User: Here is the target, a DUF2249 domain-containing protein from Pseudomonadota: MMNKPNQTPPAPATLDGDGCWQLDLRGLAPPQPMVTILRHLEEHAADGRALVVRLERDPVMLYPELAERGWEARPLDGEAGEVRLRLQRA

The starting design is an antibody Fv: VH: QVQLVQSGAEVKKPGSSVKVSCKASGGSFSGQINSWVRQAPGQGLEYLGYILHAYGFINYNEKFKGRVTITADKSTSTAYMELSSLRSEDTAVYYCARLVKSYSGSQPYYLVWGQGTMVTVSS VL: DVVMTQSPLSLPVTLGQPASISCRSSQSDEDDILLRSVNWFQQRPGQSPRRLIYKDTNRDSGVPDRFSGSGSGTDFTLKISRVEAEDVGVYYCMQRLGGQITFGQGTKLEIK

In silico complex, binder last:
Amino acid sequence: MMNKPNQTPPAPATLDGDGCWQLDLRGLAPPQPMVTILRHLEEHAADGRALVVRLERDPVMLYPELAERGWEARPLDGEAGEVRLRLQRA
Amino acid sequence: QVQLVQSGAEVKKPGSSVKVSCKASGGSFSGQINSWVRQAPGQGLEYLGYILHAYGFINYNEKFKGRVTITADKSTSTAYMELSSLRSEDTAVYYCARLVKSYSGSQPYYLVWGQGTMVTVSS
Amino acid sequence: DVVMTQSPLSLPVTLGQPASISCRSSQSDEDDILLRSVNWFQQRPGQSPRRLIYKDTNRDSGVPDRFSGSGSGTDFTLKISRVEAEDVGVYYCMQRLGGQITFGQGTKLEIK
């Protein structure tokens, strides 16, 4: 039995009314927020949609991974204790 | 097309520092990855570090921690690598490389290299 | 620490024949598959390196389709379907895994 201590599976990504993917990754321990983001980008590479992510901290190790895959991150205004990024193809 | 032009060859004494520049020619500085790699005579490639200026992110090879400093000047489209406390084994050709955004649509980025800068460290 | 081991280190090839270069990473983790990027570089005599393949299988801009990358887990391969005279040089694999970047030792390709 595989047991990942301190982890709840991330909520599934959802499409918002503007056709952008939404992911809330707060409450996940590293590296799970980054892995979840990169898996989403790989699975949805062809659809051309942006992804908005909500995180507890600045995901410094994500940025080089995005650059290699041709994605850019733009910060959005977020709630206190939140980092919100819009990810989209460069 | 973007071209990277590096500063000229340098001869240095042990214990000193060297700062190599890498300027983009024929284009603007993007916020993309600027990397530094070196190659000792007759040897393979060795990574030094990179800067992702747009996000304030820098990564260094742990082997060179404390001796290497990588910076960029967006206004001049120039990246820099400084290596301090030079030793004879730091004799190498130092290359910069930049990941440049492609607008062709088939590939998001491509990698451009500078011509290399020979740094010789001798007594 | 990650080590990238290339094989062979010397590769004599007859013009027009295929060539294959292997590279093995000393470390892999299930979650690292998404974080791992294996790149291949060519360095012709007296020239700067040139990236051929990024993120395991993607050809960089201007790279002929006779070059292909493949692999998974810890084992990666660069293939040249038909070697041409201009392919002479040293080939390096490189793994990026999170913040770690490691080159292989190089494979010298030469025409016999």

How does it sit?

Model: It lies mainly against a target helix. Antibody residues carry H: or L:, target residues have no prefix, and numbering is sequential along each chain. H:I33, H:Y50, H:L52, H:Y55 and H:F57 cover the stretch from V60 to A67, while L:R96 forms salt bridges with E65 and E68. CDR-H3 reaches G70 and E72, and CDR-L1 meets M34 and R69. All structures and effects here are computed predictions, so real binding may differ.

User: How would you tag H:Y109T/L:L35F: better, worse or tie?

Model: A predicted tie, so the start remains the baseline. In CDR-H3, H:T109 trades tyrosine's packing on A67, G70 and A90 for a hydrogen bond to the E68 backbone. In CDR-L1, L:F35 reaches beyond M34 to P31, V35 and L38. The pose shifts, and the gains and losses may cancel.

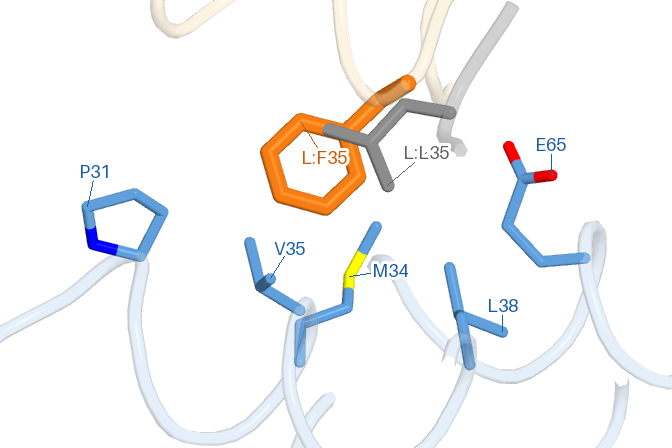
L:L35F beside P31, M34, V35 and L38, with the old side chain gray, the new one orange and target residues blue. Dashes in these pictures mark polar contacts in a single prediction; the description keeps to bonds found in a majority of the models.

User: Does H:L52W/L:Y54F give better affinity than the baseline?

Model: No, poorer predicted affinity. H:L52 in CDR-H2 rests on Y63, and framework residue L:Y54 grazes E68. Tryptophan may be too bulky here, but this design has no reliable pose to confirm that.

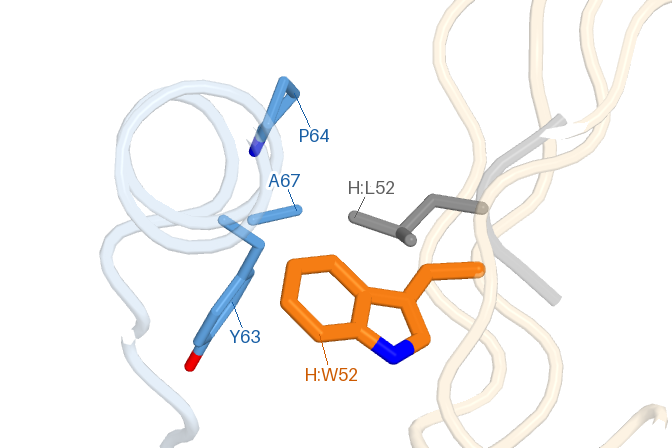
H:L52W beside Y63, P64 and A67.

User: What's the likely effect of H:P108L/L:S37R?

Model: A predicted loss in binding. In the baseline, H:P108 in CDR-H3 lies against G70, and L:S37 in CDR-L1 hydrogen-bonds to E68. Both replacements are larger and might crowd the interface, though their placement is uncertain.

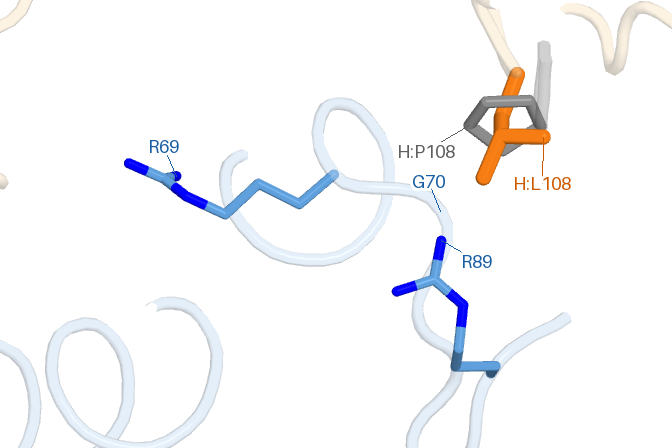
H:P108L near R69, G70 and R89.

User: Is L:S37R/L:R96K better, worse or a tie?

Model: Worse, by prediction. Both original residues engage E68, and L:R96 in CDR-L3 also pairs with E65. No dependable pose emerges, but extra positive charge near these glutamates seems insufficient in itself.

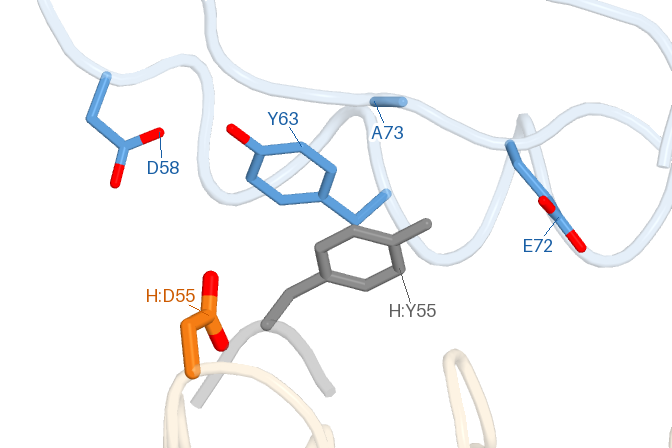
H:Y55D near Y63, E72 and A73.

User: Please restore the sequence of designs at this point: H:Y55D/L:L34Q follows H:P108L/L:S37R. Is it better, worse or a tie?

Model: Far worse, by prediction. H:Y55 in CDR-H2 packs against Y63 and A73 and hydrogen-bonds to the A73 backbone, which a short, charged aspartate probably cannot reproduce. L:L34 in CDR-L1 bonds to R69 through its own backbone. The new contacts are uncertain, and neither substitution is isolated.

User: Does H:Y109L/L:R96L improve affinity?

Model: No, computed affinity is poorer. The design replaces the ring lying on A67, G70 and A90 and removes the charge paired with E65 and E68. Losing those salt bridges is a plausible cause, although the pose is unresolved.

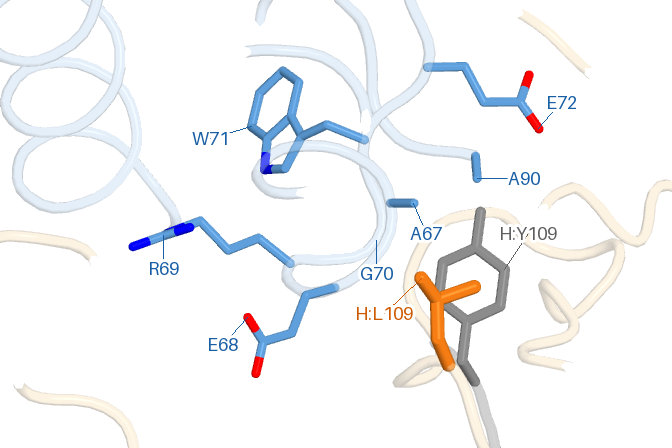
H:Y109L laid onto the earlier design's pose, near A67, G70 and A90.

User: How does L:S37R/L:R96K, which comes next, fit with that?

Model: Its predicted loss comes even though lysine retains the charge. Arginine's broad, multiply hydrogen-bonding tip may matter at L:96, or L:S37R may be responsible. The start is still the baseline.

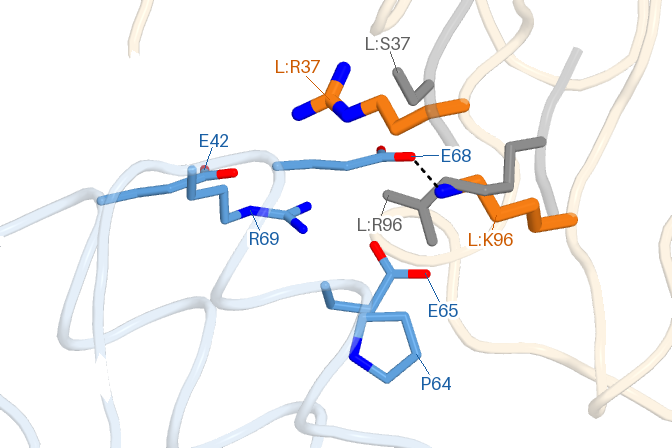
L:R96K and L:S37R near E65, E68 and R69.

User: How would you tag H:Y109L/L:L34I?

Model: Better in the prediction, and it becomes the baseline. L:I34 keeps the backbone bond to R69 and adds packing against the helical residues V35, L38, R39 and E42. H:L109 settles on R69 and G70. Elsewhere H:L52 gains A67 and H:L99 gains E68, while L:S37 loses its hydrogen bond. Isoleucine's branched shape may suit that helix, though the credit cannot be divided.

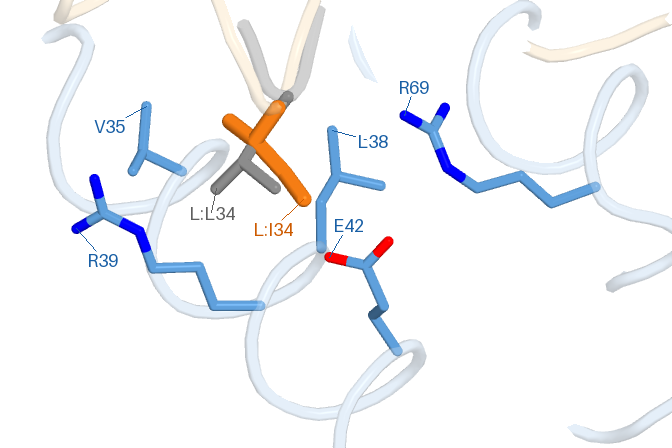
L:L34I beside V35, L38, R39, E42 and R69.

User: Does H:Y55R/H:L99R beat that baseline's affinity?

Model: No, expected affinity is poorer. H:R55 packs against Y63 and hydrogen-bonds to it, but gives up the A73 backbone bond. In CDR-H3, H:R99 only skims E68, where leucine packs. An opposite charge apparently does not replace a close fit.

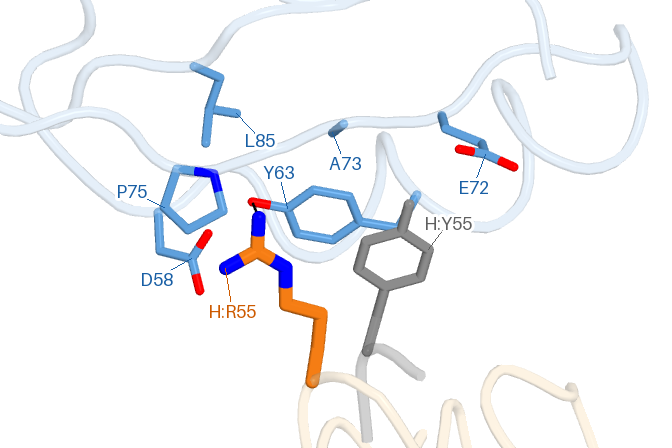
H:Y55R near Y63, E72 and A73.

User: What should I expect from H:F57Y/H:P108T?

Model: A modelled loss in binding. H:F57 in CDR-H2 covers V60, M61 and P64, a nonpolar patch that may disfavor an added hydroxyl. H:P108 only brushes R89, but proline could help shape its loop. Without a trustworthy pose, both explanations are tentative.

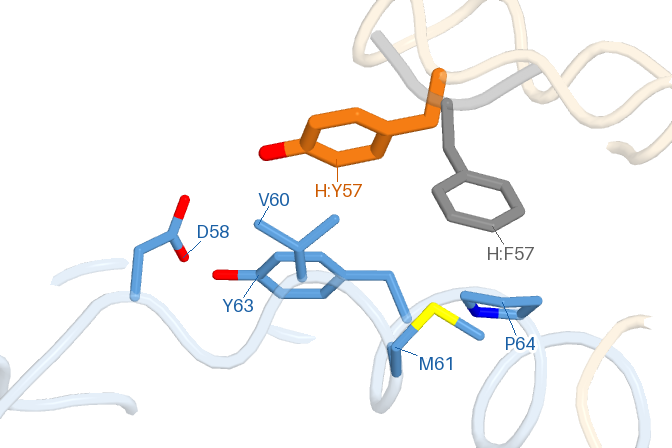
H:F57Y laid onto the earlier design's pose, beside V60, M61 and P64.

User: Better, worse or tie for H:A54K/L:D31E?

Model: Predicted better, and both substitutions carry forward. In CDR-H2, H:A54 has no consistent contact, whereas the longer, positive lysine forms a salt bridge with E72 on a target strand. L:31 in CDR-L1 makes no lasting contact in either form, and L:R96 gains packing on E68. The new bridge is the likeliest explanation, though it is not isolated.

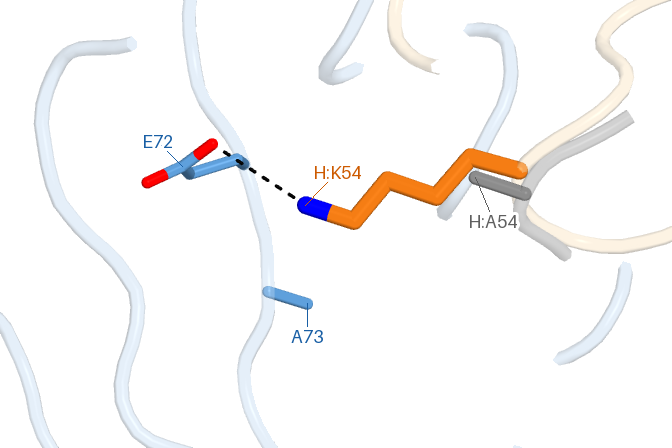
H:A54K beside E72 and A73.

User: Does H:Y50M/L:D32F raise affinity?

Model: Yes, predicted affinity is better, making this the baseline. In CDR-L1, L:F32 gives up aspartate's salt bridge with R39, keeps V35 and adds P31. In CDR-H2, H:M50 retains little of tyrosine's packing on P64. H:Y55 also regains packing on A73, and L:L35 meets E65. Covering the nonpolar P31 and V35 with a ring may outweigh the losses.

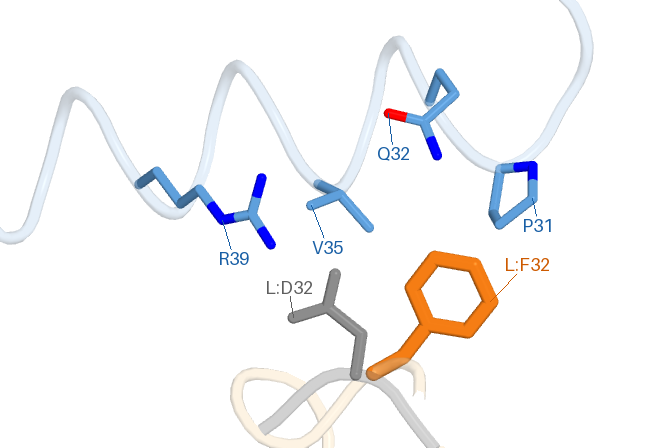
L:D32F beside P31, V35 and R39.

User: What's the likely effect of H:G31Y/H:Y55L?

Model: A large predicted loss in binding. In CDR-H1, glycine hardly meets A67, while H:Y31 bonds to its backbone and packs on A67 and E72. However, H:L55 keeps only Y63, losing both packing and hydrogen bonding at A73. Leucine lacks tyrosine's reach and hydroxyl, which may matter more than the added contacts.

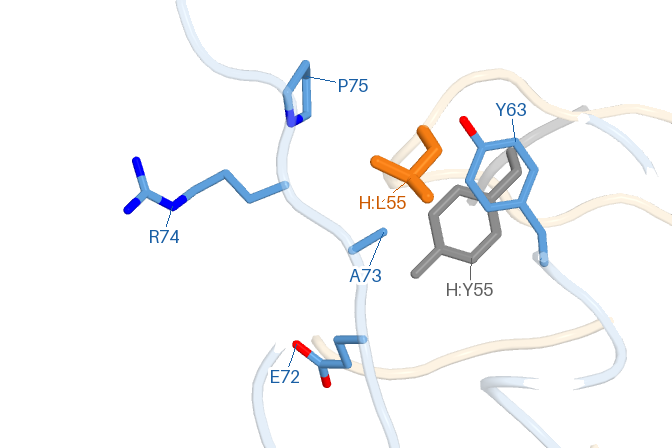
H:Y55L near Y63 and A73.

User: Which tag fits H:I33V/H:Y55D?

Model: Far worse, as modelled. H:I33 in CDR-H1 packs on A67 and E68, but the shorter valine merely grazes A67. H:D55 holds neither Y63 nor A73, and H:F57 loses M61. Shortening both side chains probably loosens the heavy chain's fit.

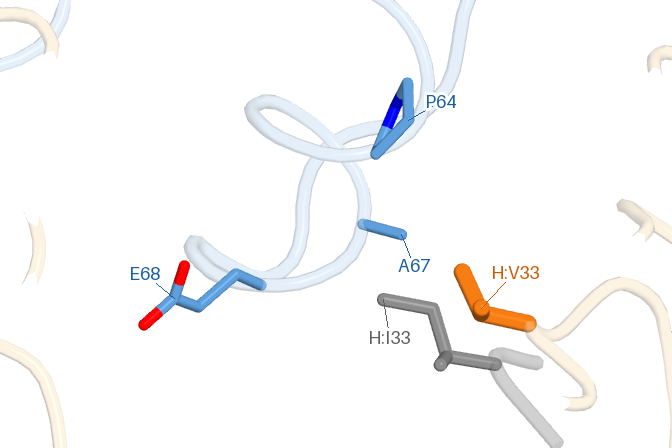
H:I33V near P64, A67 and E68.

User: Does H:Y55A/L:I34Y give better affinity?

Model: No, computed affinity is much poorer. H:A55 retains Y63 but not A73. L:Y34 keeps only V35, losing L38, R39, E42 and the backbone bond to R69. The baseline's salt bridge between L:K55 and E42 also disappears. The ring may be too large for isoleucine's place, though either substitution could drive the loss.

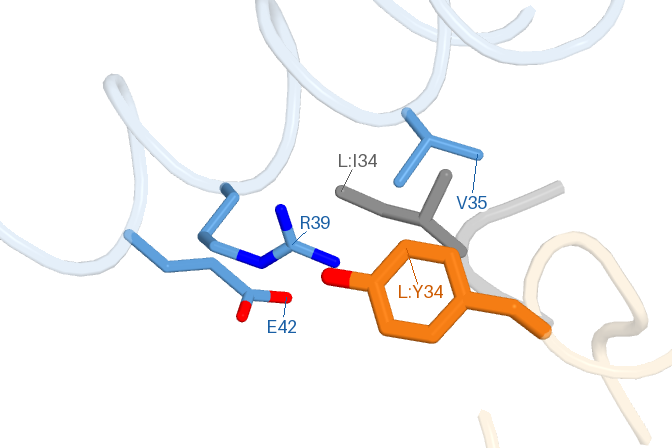
L:I34Y near V35, R39 and E42, with the old binder laid onto the new pose.

User: What is H:L99Y/L:G98K likely to do?

Model: Binding is expected to fall sharply. H:Y99 packs on E68 as leucine does. In CDR-L3, L:K98 brushes M61 and E65 without forming a salt bridge, where glycine brushes E65. L:L35 loses E65, but these modest changes do not explain so large a drop.

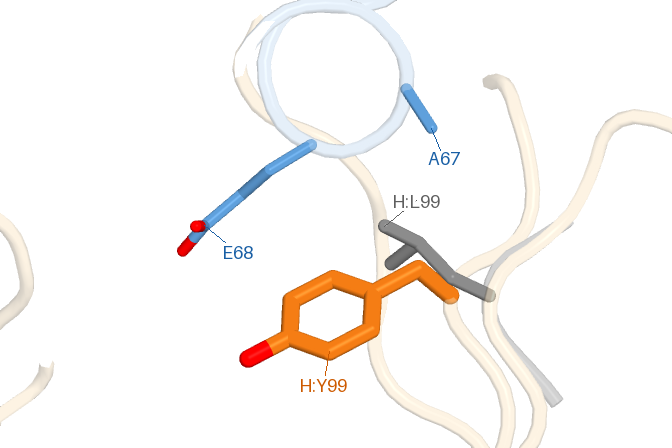
H:L99Y beside A67 and E68.

User: Is L:F32M/L:K55T better, worse or a tie?

Model: Predicted worse. L:M32 keeps P31 but loses V35. In CDR-L2, L:T55 gives up the E42 salt bridge, and L:I34 also loses L38, R39 and E42. Removing lysine's positive charge from beside R69 apparently does not compensate for reduced contact with that helix.

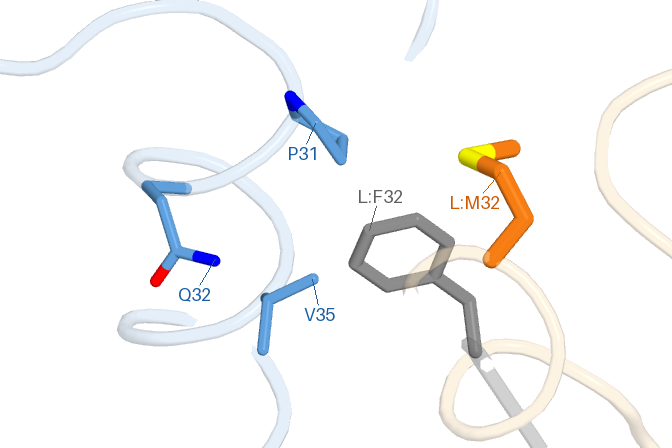
L:F32M beside P31, Q32 and V35.

User: Does L:F32R/L:R96Y improve on the baseline's affinity?

Model: No, predicted affinity is far poorer. L:R32 leaves P31 and V35 without finding a stable partner. L:Y96 rests against E65 but cannot form arginine's salt bridges to E65 and E68. Both substitutions seem mismatched, putting charge at a nonpolar patch and removing it from an acidic one.

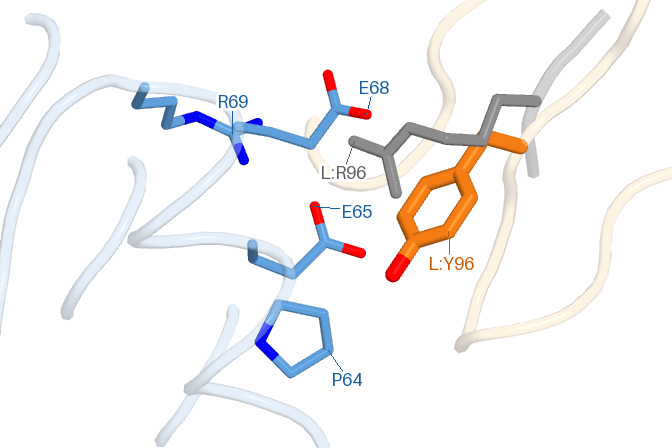
L:R96Y near E65, E68 and R69.

User: What's the likely effect of H:K54T/H:L99I?

Model: A computed loss in binding. H:T54 loses the E72 salt bridge, and H:I99 scarcely reaches E68, where leucine packs. This fits a useful role for lysine, though altered branching at H:99 may also contribute.

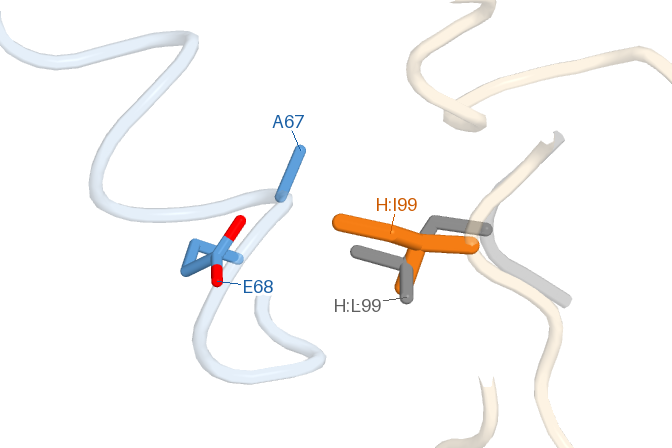
H:L99I beside A67 and E68.

User: Which design comes out best overall?

Model: The one carrying H:Y50M/H:A54K/H:Y109L/L:D31E/L:D32F/L:L34I, which is predicted to bind far better than the start and has a confidently modelled interface.

Its sequence is: VH: QVQLVQSGAEVKKPGSSVKVSCKASGGSFSGQINSWVRQAPGQGLEYLGMILHKYGFINYNEKFKGRVTITADKSTSTAYMELSSLRSEDTAVYYCARLVKSYSGSQPLYLVWGQGTMVTVSS VL: DVVMTQSPLSLPVTLGQPASISCRSSQSDEEFIILRSVNWFQQRPGQSPRRLIYKDTNRDSGVPDRFSGSGSGTDFTLKISRVEAEDVGVYYCMQRLGGQITFGQGTKLEIK

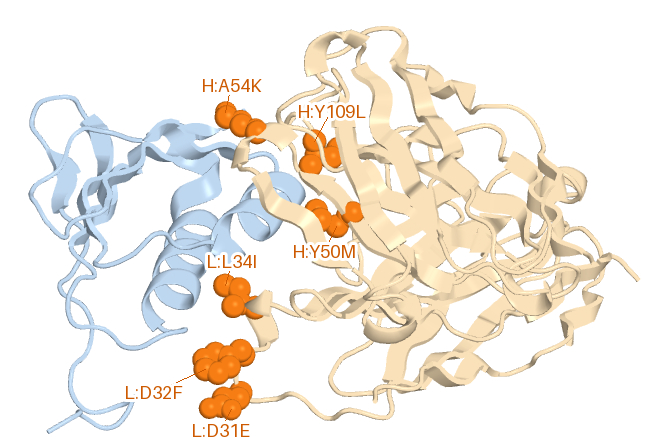
The whole final complex, with the target pale blue, the binder pale orange and side chains that differ from the start as orange spheres.

User: What does this target want from a binder?

Model: The predictions favor hydrophobic packing across both helical patches, supported by well-placed positive charges. In the heavy chain, that means tyrosine at H:55 to span Y63 and the A73 backbone, phenylalanine at H:57 on V60, M61 and P64, and aliphatic side chains at H:33, H:52, H:99 and H:109. In the light chain, they favor aromatic L:F32 on P31 and V35, branched L:I34 along V35 to E42, and L:L35 on M34. The favored charge pairs are H:K54 with E72, L:K55 with E42, and L:R96 with E65 and E68.

Because the substitutions come in pairs, individual roles remain inferences. Still, the predictions argue against replacing H:Y55, H:L99 or L:R96, against putting charge on the nonpolar patches, and against adding a basic residue merely because a glutamate lies nearby.